Antibody Fv variants against a FaeA-like protein from Haladaptatus

The site on the FaeA-like protein from Haladaptatus asks a binder to match two kinds of chemistry: helices that mix alanines with charged, mostly acidic side chains, and an adjoining nonpolar loop of proline, alanine and valine. All structures here are computed, and each change in binding reflects how a structure prediction model rates the variant's interface, not a measurement.

Target sequence: MVTGEPTIETKEIVAAIRDAPAPVVNTRYLADEFDTTIERMKNRLTELVEEGVLEHTEARNRGHLWWLSVETEMES

Starting Fv: VH: QVQLVQSGAEVKKPGASVKVSCKASGYTFTSYYMHWVRQAPGQGLEWMGRIIPDGGRKKYAPRLQDRVTMTRDTSTSTVYMELSSLRSEDTAVYYCARGRRGQLEYWGQGTTVTVSS VL: DVVMTQSPLSLPVTLGQPASISCKSSQSLVVIFGYNGLNWFQQRPGQSPRRLIYEASKRASGVPDRFSGSGSGTDFTLKISRVEAEDVGVYYCMQNLQTPYTFGQGTRLEIK

This is the structural model for those sequences.
């Protein structure tokens, strides 16, 4: 069976984090930006952490927090 | 130096469409969102939307989403804003603006669009 | 939508005296780690808006130190310590916490 759900591209997520009001975002911020669920966004962001595009931590009372890796920030 | 240079003034009739351009230079065009803001004569500022030049994904103000279209041409580092079904209340100066973190640090010179019968 | 309310809307000031503009938001603008999605702009007659303050209190490059921003959450203030003739114009606060971004009504500063 084939799922038809579109992949959100790495470059789009990077640009969205750069335009966010702070350098660190939570999963809900990005899920709302791309009109997707928190779980689907978390899974996609986790892939980007594994690829070295993003960094991640889980903060008490704030959930998962994401930001651009140093390498990605330096790609201007 | 960052520059945003917009197309010239336009006069339109009600029901027509207008397409304003914003050519960017002095930075990596695909690395920043481009925003559009308008200002009716003697009035305050209204955010219209933003576009990611890389990939082209957009977000529009709900009030305008049925009539506004934002596009880009990465080969010319140019963003476009098109507003259709023009009304007299669309008479305004239209600005493009770029900003890290949505803070609108750089603004174009503005494009006056006049809608009159 | 987040509603931004400025006061006063008209602000006549004597040269050399301080000025203060209030901006209130209908909801908290705190983002994370104390970041506030609040910006101040100056628009001189006939010109594009110019960013003065970002993140509620940080001065933009090239902005004189007589301009300062303060506040957090829902209540914000722009202060000019000593008004100069070049400060004439309209001042806007803007929230960039969430779309649609929204502006205050503007405060017209005039020399009396």
């Amino acid at each position: 069976m084939v799922t038809g759900e579109p992949t959100i591209e790495t470059k789009e997520i990077v640009a969205a984090i750069r335009d966010a009001p702070a350098p660190v975002v939570n999963t809900r911020y990005l899920a709302d930006e791309f009109d997707t669920t928190i779980e689907r966004m978390k899974n996609r962001l986790t892939e980007l952490v594994e690829e070295g595009v993003l960094e991640h931590t889980e903060a008490r009372n704030r959930g998962h927090l994401w930001w651009l890796s140093v390498e990605t920030e330096m790609e201007s | 130096q960052v520059q945003l240079v917009q197309s010239g003034a336009e006069v339109k009739k009600p029901g027509a469409s207008v397409k304003v351009s914003c050519k960017a230079s002095g930075y990596t065009f695909t690395s920043y969102y481009m925003h559009w803001v308008r200002q009716a004569p003697g009035q305050g500022l209204e955010w219209m939307g933003r576009i990611i030049p890389d990939g082209g994904r957009k977000k529009y103000a709900p009030r305008l989403q049925d009539r506004v279209t934002m596009t880009r041409d990465t080969s010319t580092s140019t963003v476009y804003m098109e507003l259709s079904s023009l009304r007299s209340e669309d008479t305004a100066v239209y600005y493009c603006a770029r900003g890290r973190r949505g803070q609108l640090e750089y603004w174009g010179q503005g494009t006056t669009v006049t809608v009159s019968s | 939508d987040v509603v931004m309310t400025q006061s006063p809307l008209s602000l006549p000031v004597t040269l050399g005296q301080p000025a203060s503009i209030s901006c209130k938001s209908s909801q908290s603008l705190v983002v994370i780690f104390g970041y506030n999605g609040l910006n101040w702009f100056q628009q001189r007659p006939g010109q594009s808006p110019r960013r003065l303050i970002y993140e509620a209190s940080k001065r933009a490059s090239g902005v004189p130190d007589r301009f300062s921003g303060s506040g957090s959450g829902t209540d914000f203030t722009l202060k000019i310590s000593r008004v100069e003739a070049e400060d004439v114009g309209v001042y806007y606060c803007m929230q960039n916490l969430q779309t649609p971004y929204t502006f205050g009504q503007g405060t017209r500063l005039e020399i009396k």

Binder residues are labelled HC (heavy chain) or LC (light chain), and unlabelled residues belong to the target. Numbering is sequential along each chain and follows no antibody scheme. At the start, HC Y33, HC H35, HC R50 and HC K59 make polar contacts with D19 or E33, the backbone of HC CDR3 bonds to R18 and D19, and LC CDR1 covers P21 to V24. Each round is compared with the parent, the best design so far.

Round 1 changes I to N at HC position 52, in CDR2, and the variant ranks better than the start. Isoleucine only grazes E12 and A15, whereas asparagine forms a hydrogen bond to the E12 backbone, a likely source of the gain. Elsewhere, the HC R100 backbone gains a bond to D19, and HC R101 loses contact with A20. This variant becomes the parent.

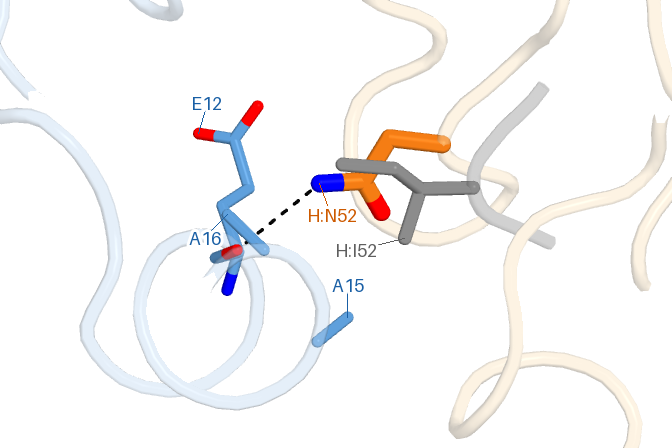
I (gray) to N (orange) at HC position 52, with target residues E12, A15 and A16 in blue. Throughout, dashed lines are the polar contacts of just the one model drawn; a bond that most other predictions lack is treated as absent in the text.

In round 2, S to R at HC position 31, in CDR1, leaves the ranking about level. Serine bonds to R18 through its backbone. Arginine bonds to S76 and the backbones of E73 and E75, but also lies against R18, where repulsion between positive charges may cancel the benefit. The parent is retained.

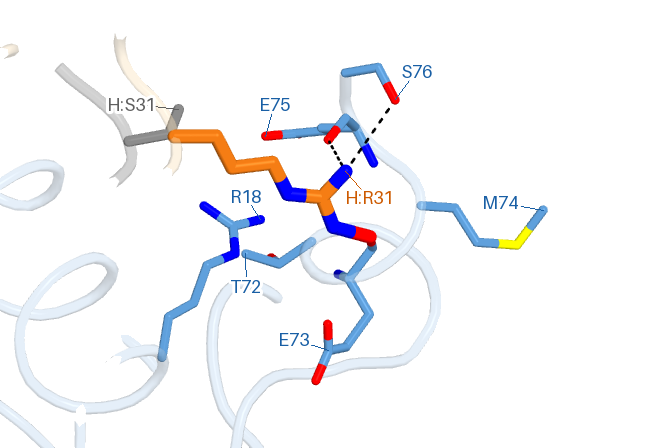
S to R at HC position 31, with R18, E73, E75 and S76.

Round 3, R to F at HC position 100, in CDR3, is predicted to improve binding. The arginine holds its charge close to R18, while phenylalanine rests against that side chain and preserves the backbone bond to D19. Aromatic rings pair well with arginine, so a repulsion probably gives way to an attraction. The mutation is carried forward.

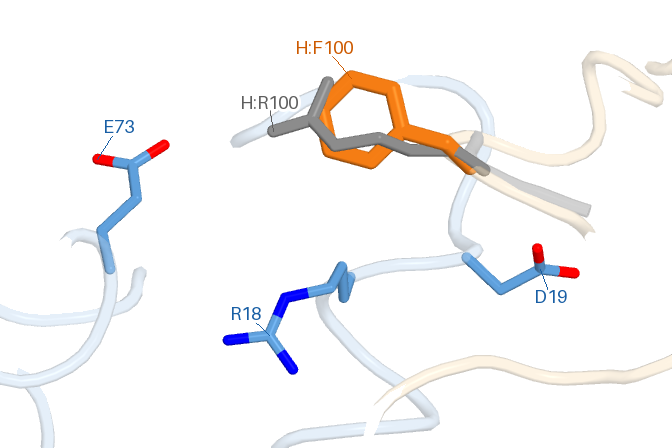
R to F at HC position 100, with R18, D19 and E73.

With G to T at HC position 99, also in CDR3, round 4 comes out behind in the prediction. Glycine hardly reaches D19, and threonine adds a hydrogen bond to it. However, HC F100 loses both its contact with R18 and its backbone bond to D19, suggesting that the branched side chain disturbs the loop. Glycine stays.

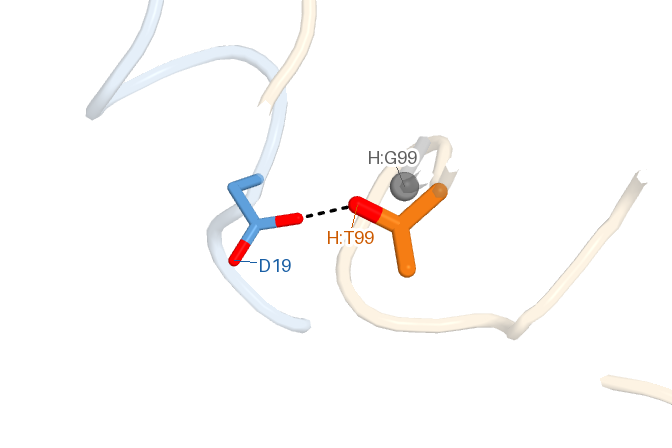
G to T at HC position 99, with D19.

Round 5 mutates Y to D at HC position 32, in CDR1, and the variant ranks far worse. Tyrosine lies against R18, but the short aspartate scarcely meets it despite their opposite charges. HC S31 loses its bond to R18, and HC Y33 its A16 contact and E33 bond, although HC CDR2 gains contacts with E12. The ring appears to help seat the loop, and it is retained.

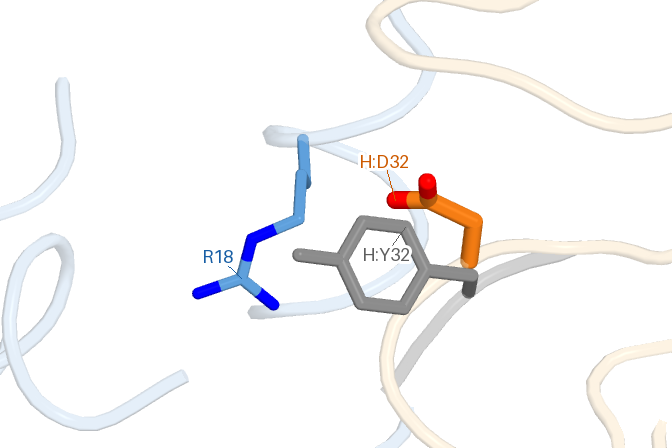
Y to D at HC position 32, with R18.

In round 6, R to P at HC position 101, in CDR3, is predicted to impair binding severely. The arginine touches P21 and P23 and shares a backbone hydrogen bond with R18. Proline lacks an amide hydrogen and restricts the backbone, either of which could upset that pairing. The variant cannot be placed reliably on the target, so this explanation is tentative. The parent stands.

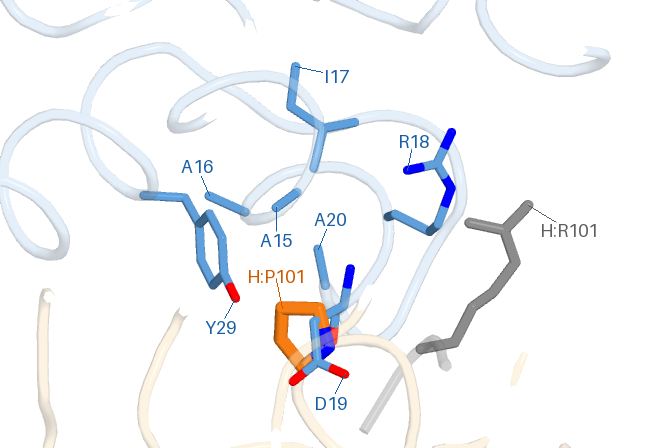
R to P at HC position 101, overlaid on the parent's pose, with R18, D19 and A20.

Round 7 changes N to L at HC position 52 and underperforms the parent in silico by a wide margin. Leucine contacts E12 and A15, but its side chain cannot bond to the E12 backbone. Nearby salt bridges rearrange, and nonpolar contacts with E33 and P21 are lost. Since isoleucine and leucine both trail asparagine, the hydrogen bond seems to matter more than nonpolar bulk. Asparagine is kept.

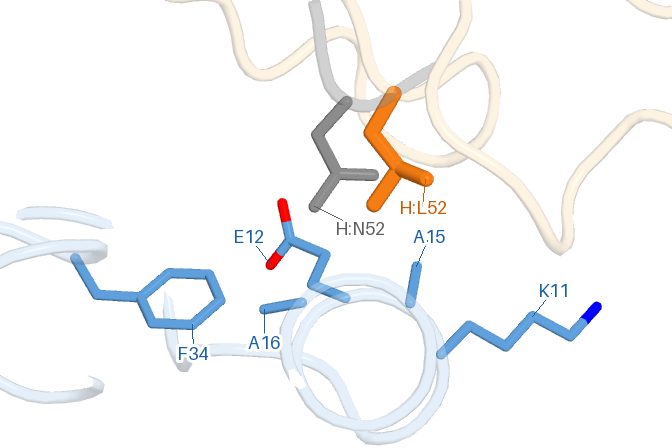
N to L at HC position 52, with K11, E12, A15, A16 and F34.

Y to L at LC position 35, in CDR1, is predicted to be harmless in round 8. Tyrosine covers A22 and P23, while leucine reaches only A22, and LC I32 and LC F33 both lose L65. These contacts apparently contribute little. With no gain, the parent is unchanged.

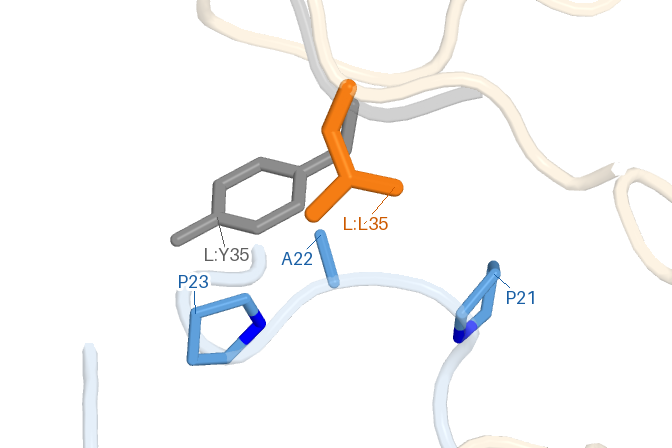
Y to L at LC position 35, with P21, A22 and P23.

Round 9, I to L at LC position 32 in the same loop, ranks about the same as the parent. Isoleucine sits against V24, R62 and L65, and leucine meets V25 instead, exchanging one set of nonpolar contacts for another. The mutation is not kept.

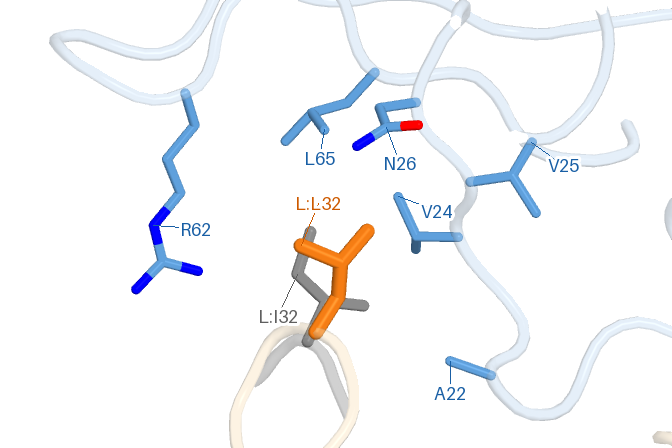
I to L at LC position 32, with V24, V25, R62 and L65.

In round 10, I to E at LC position 32 comes out level in the prediction. Glutamate gives up the isoleucine's close contacts and only brushes A22, N26 and R62, forming no salt bridge with that arginine. Its charge may simply remain in solvent. Isoleucine stays.

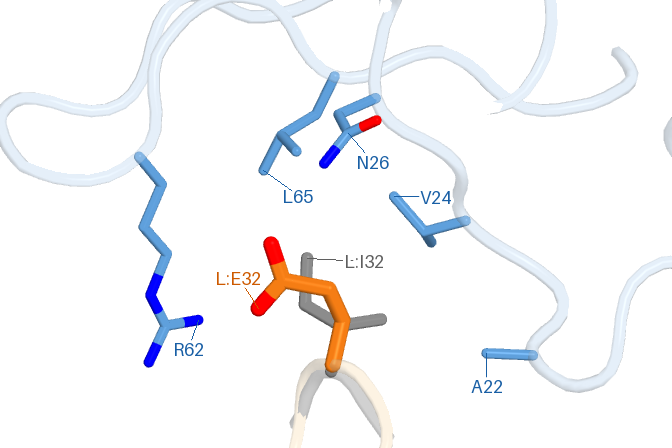
I to E at LC position 32, with A22, N26 and R62.

Round 11 changes I to S at LC position 32, with little predicted effect. The small serine makes only marginal contact with A22 and V24, and LC V31 loses A22. Nonpolar, acidic and small polar residues thus rank alike here, implying that the position bears little of the interface. The parent is retained.

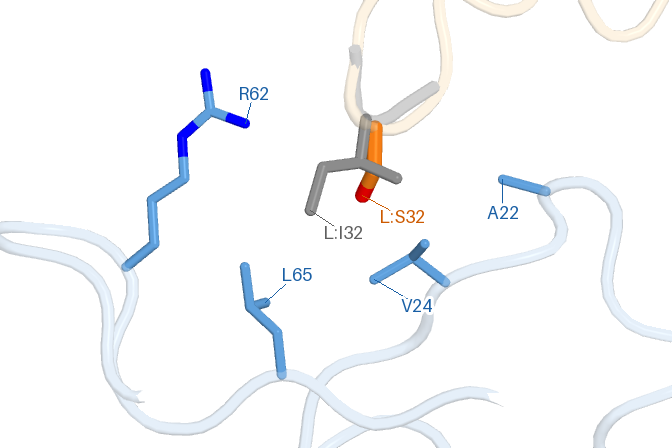
I to S at LC position 32, with A22, V24, R62 and L65.

With D to A at HC position 54, in CDR2, round 12 far outperforms the parent in silico. Both residues lie against K11 and E12, so the contacts alone do not explain the gain. Alanine plausibly removes repulsion from E12 and avoids the cost of stripping water from a carboxylate. This variant becomes the parent.

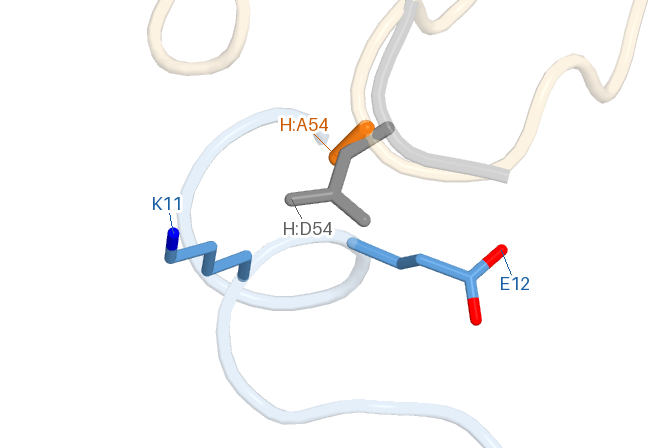
D to A at HC position 54, with K11 and E12.

In round 13, G to Y at HC position 102, in CDR3, is predicted to be very harmful. The glycine backbone bonds to both the backbone and the side chain of D19. Tyrosine trades those bonds for contact with P21 and A22. HC F100 also loses its hold on R18 and D19, and HC R101 loses P21, although HC S31 gains a bond to R18. The ring probably displaces the loop, and glycine is kept.

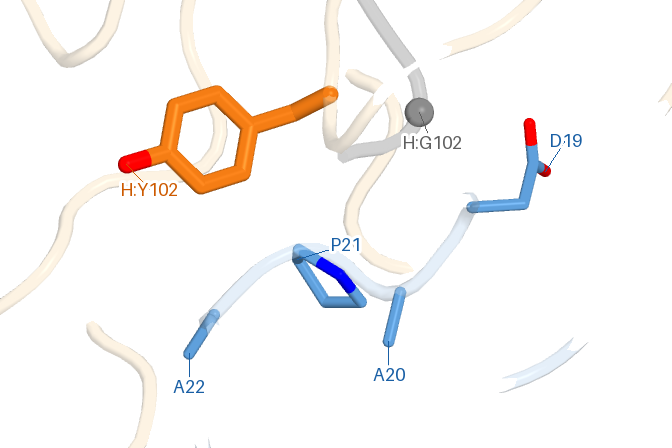
G to Y at HC position 102, with D19, A20, P21 and A22.

Round 14 mutates F to Q at LC position 33, in CDR1, and the ranking hardly moves. Phenylalanine touches V24, R62 and L65, whereas glutamine finds no consistent partner, again suggesting that this patch adds little. The parent stands.

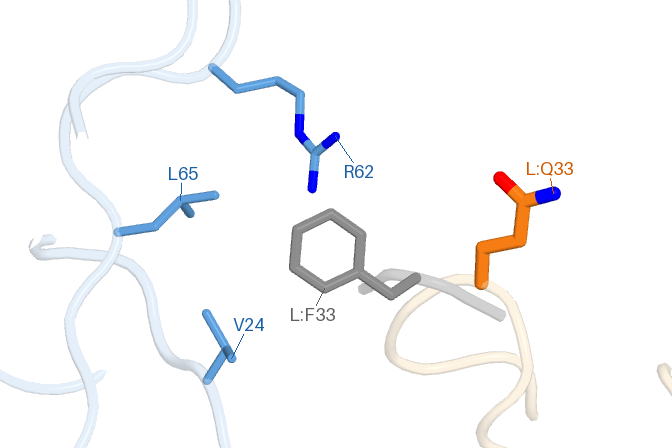
F to Q at LC position 33, with V24, R62 and L65.

T to L at HC position 28, in CDR1, comes out about even with the parent in the prediction for round 15. Threonine only skims S76, while leucine rests against it and adds a hydrogen bond between their backbones. S76 ends the target chain and may be too mobile to reward the contact. The mutation is not kept.

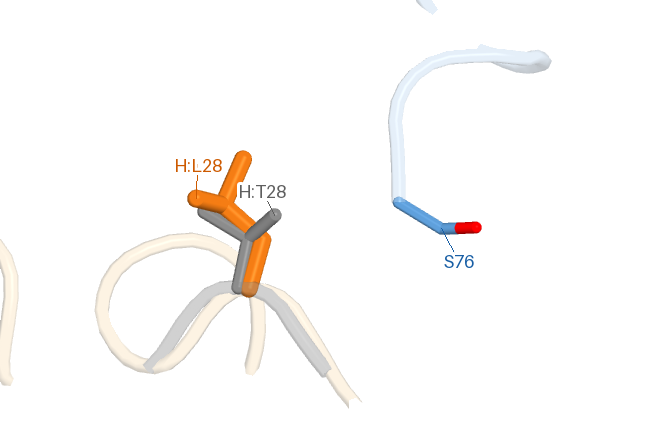
T to L at HC position 28, with S76.

The best design is the round 12 variant, which ranks far better than the start and has a confidently predicted interface. It carries three HC mutations: I to N at position 52, D to A at position 54 and R to F at position 100.

Final Fv: VH: QVQLVQSGAEVKKPGASVKVSCKASGYTFTSYYMHWVRQAPGQGLEWMGRINPAGGRKKYAPRLQDRVTMTRDTSTSTVYMELSSLRSEDTAVYYCARGFRGQLEYWGQGTTVTVSS VL: DVVMTQSPLSLPVTLGQPASISCKSSQSLVVIFGYNGLNWFQQRPGQSPRRLIYEASKRASGVPDRFSGSGSGTDFTLKISRVEAEDVGVYYCMQNLQTPYTFGQGTRLEIK

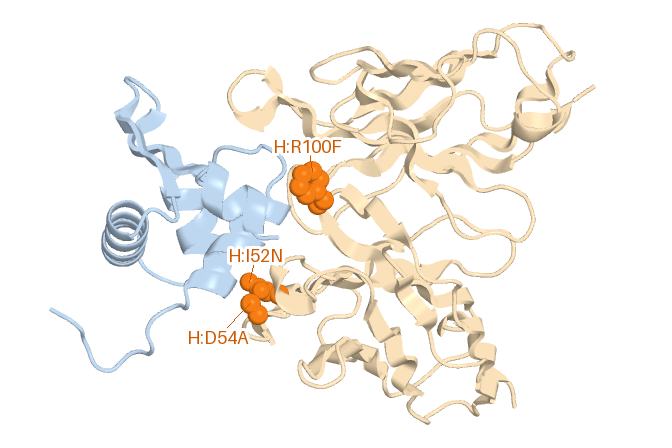
The final complex, with the target pale blue, the binder pale orange and the side chains that differ from the start as orange spheres.

The predictions favor a binder whose HC fits closely around R18 and D19. Aromatic rings at HC positions 32 and 100 suit R18, while positive charge beside it brings no net benefit. Glycine at HC positions 99 and 102, with no proline at HC position 101, appears to let the CDR3 backbone make its hydrogen bonds, so added bulk at those glycines is best avoided. Near E12, the preference is for a hydrogen-bonding asparagine over an aliphatic residue at HC position 52, and for a small, neutral alanine over aspartate at HC position 54. HC Y33, HC H35, HC R50, HC R57 and HC K59 supply polar partners for the acidic D19, E33 and D35, though no round tests them. LC positions 32, 33 and 35 tolerate the single mutations tried, and extra contacts with the target's C-terminus bring no clear predicted gain.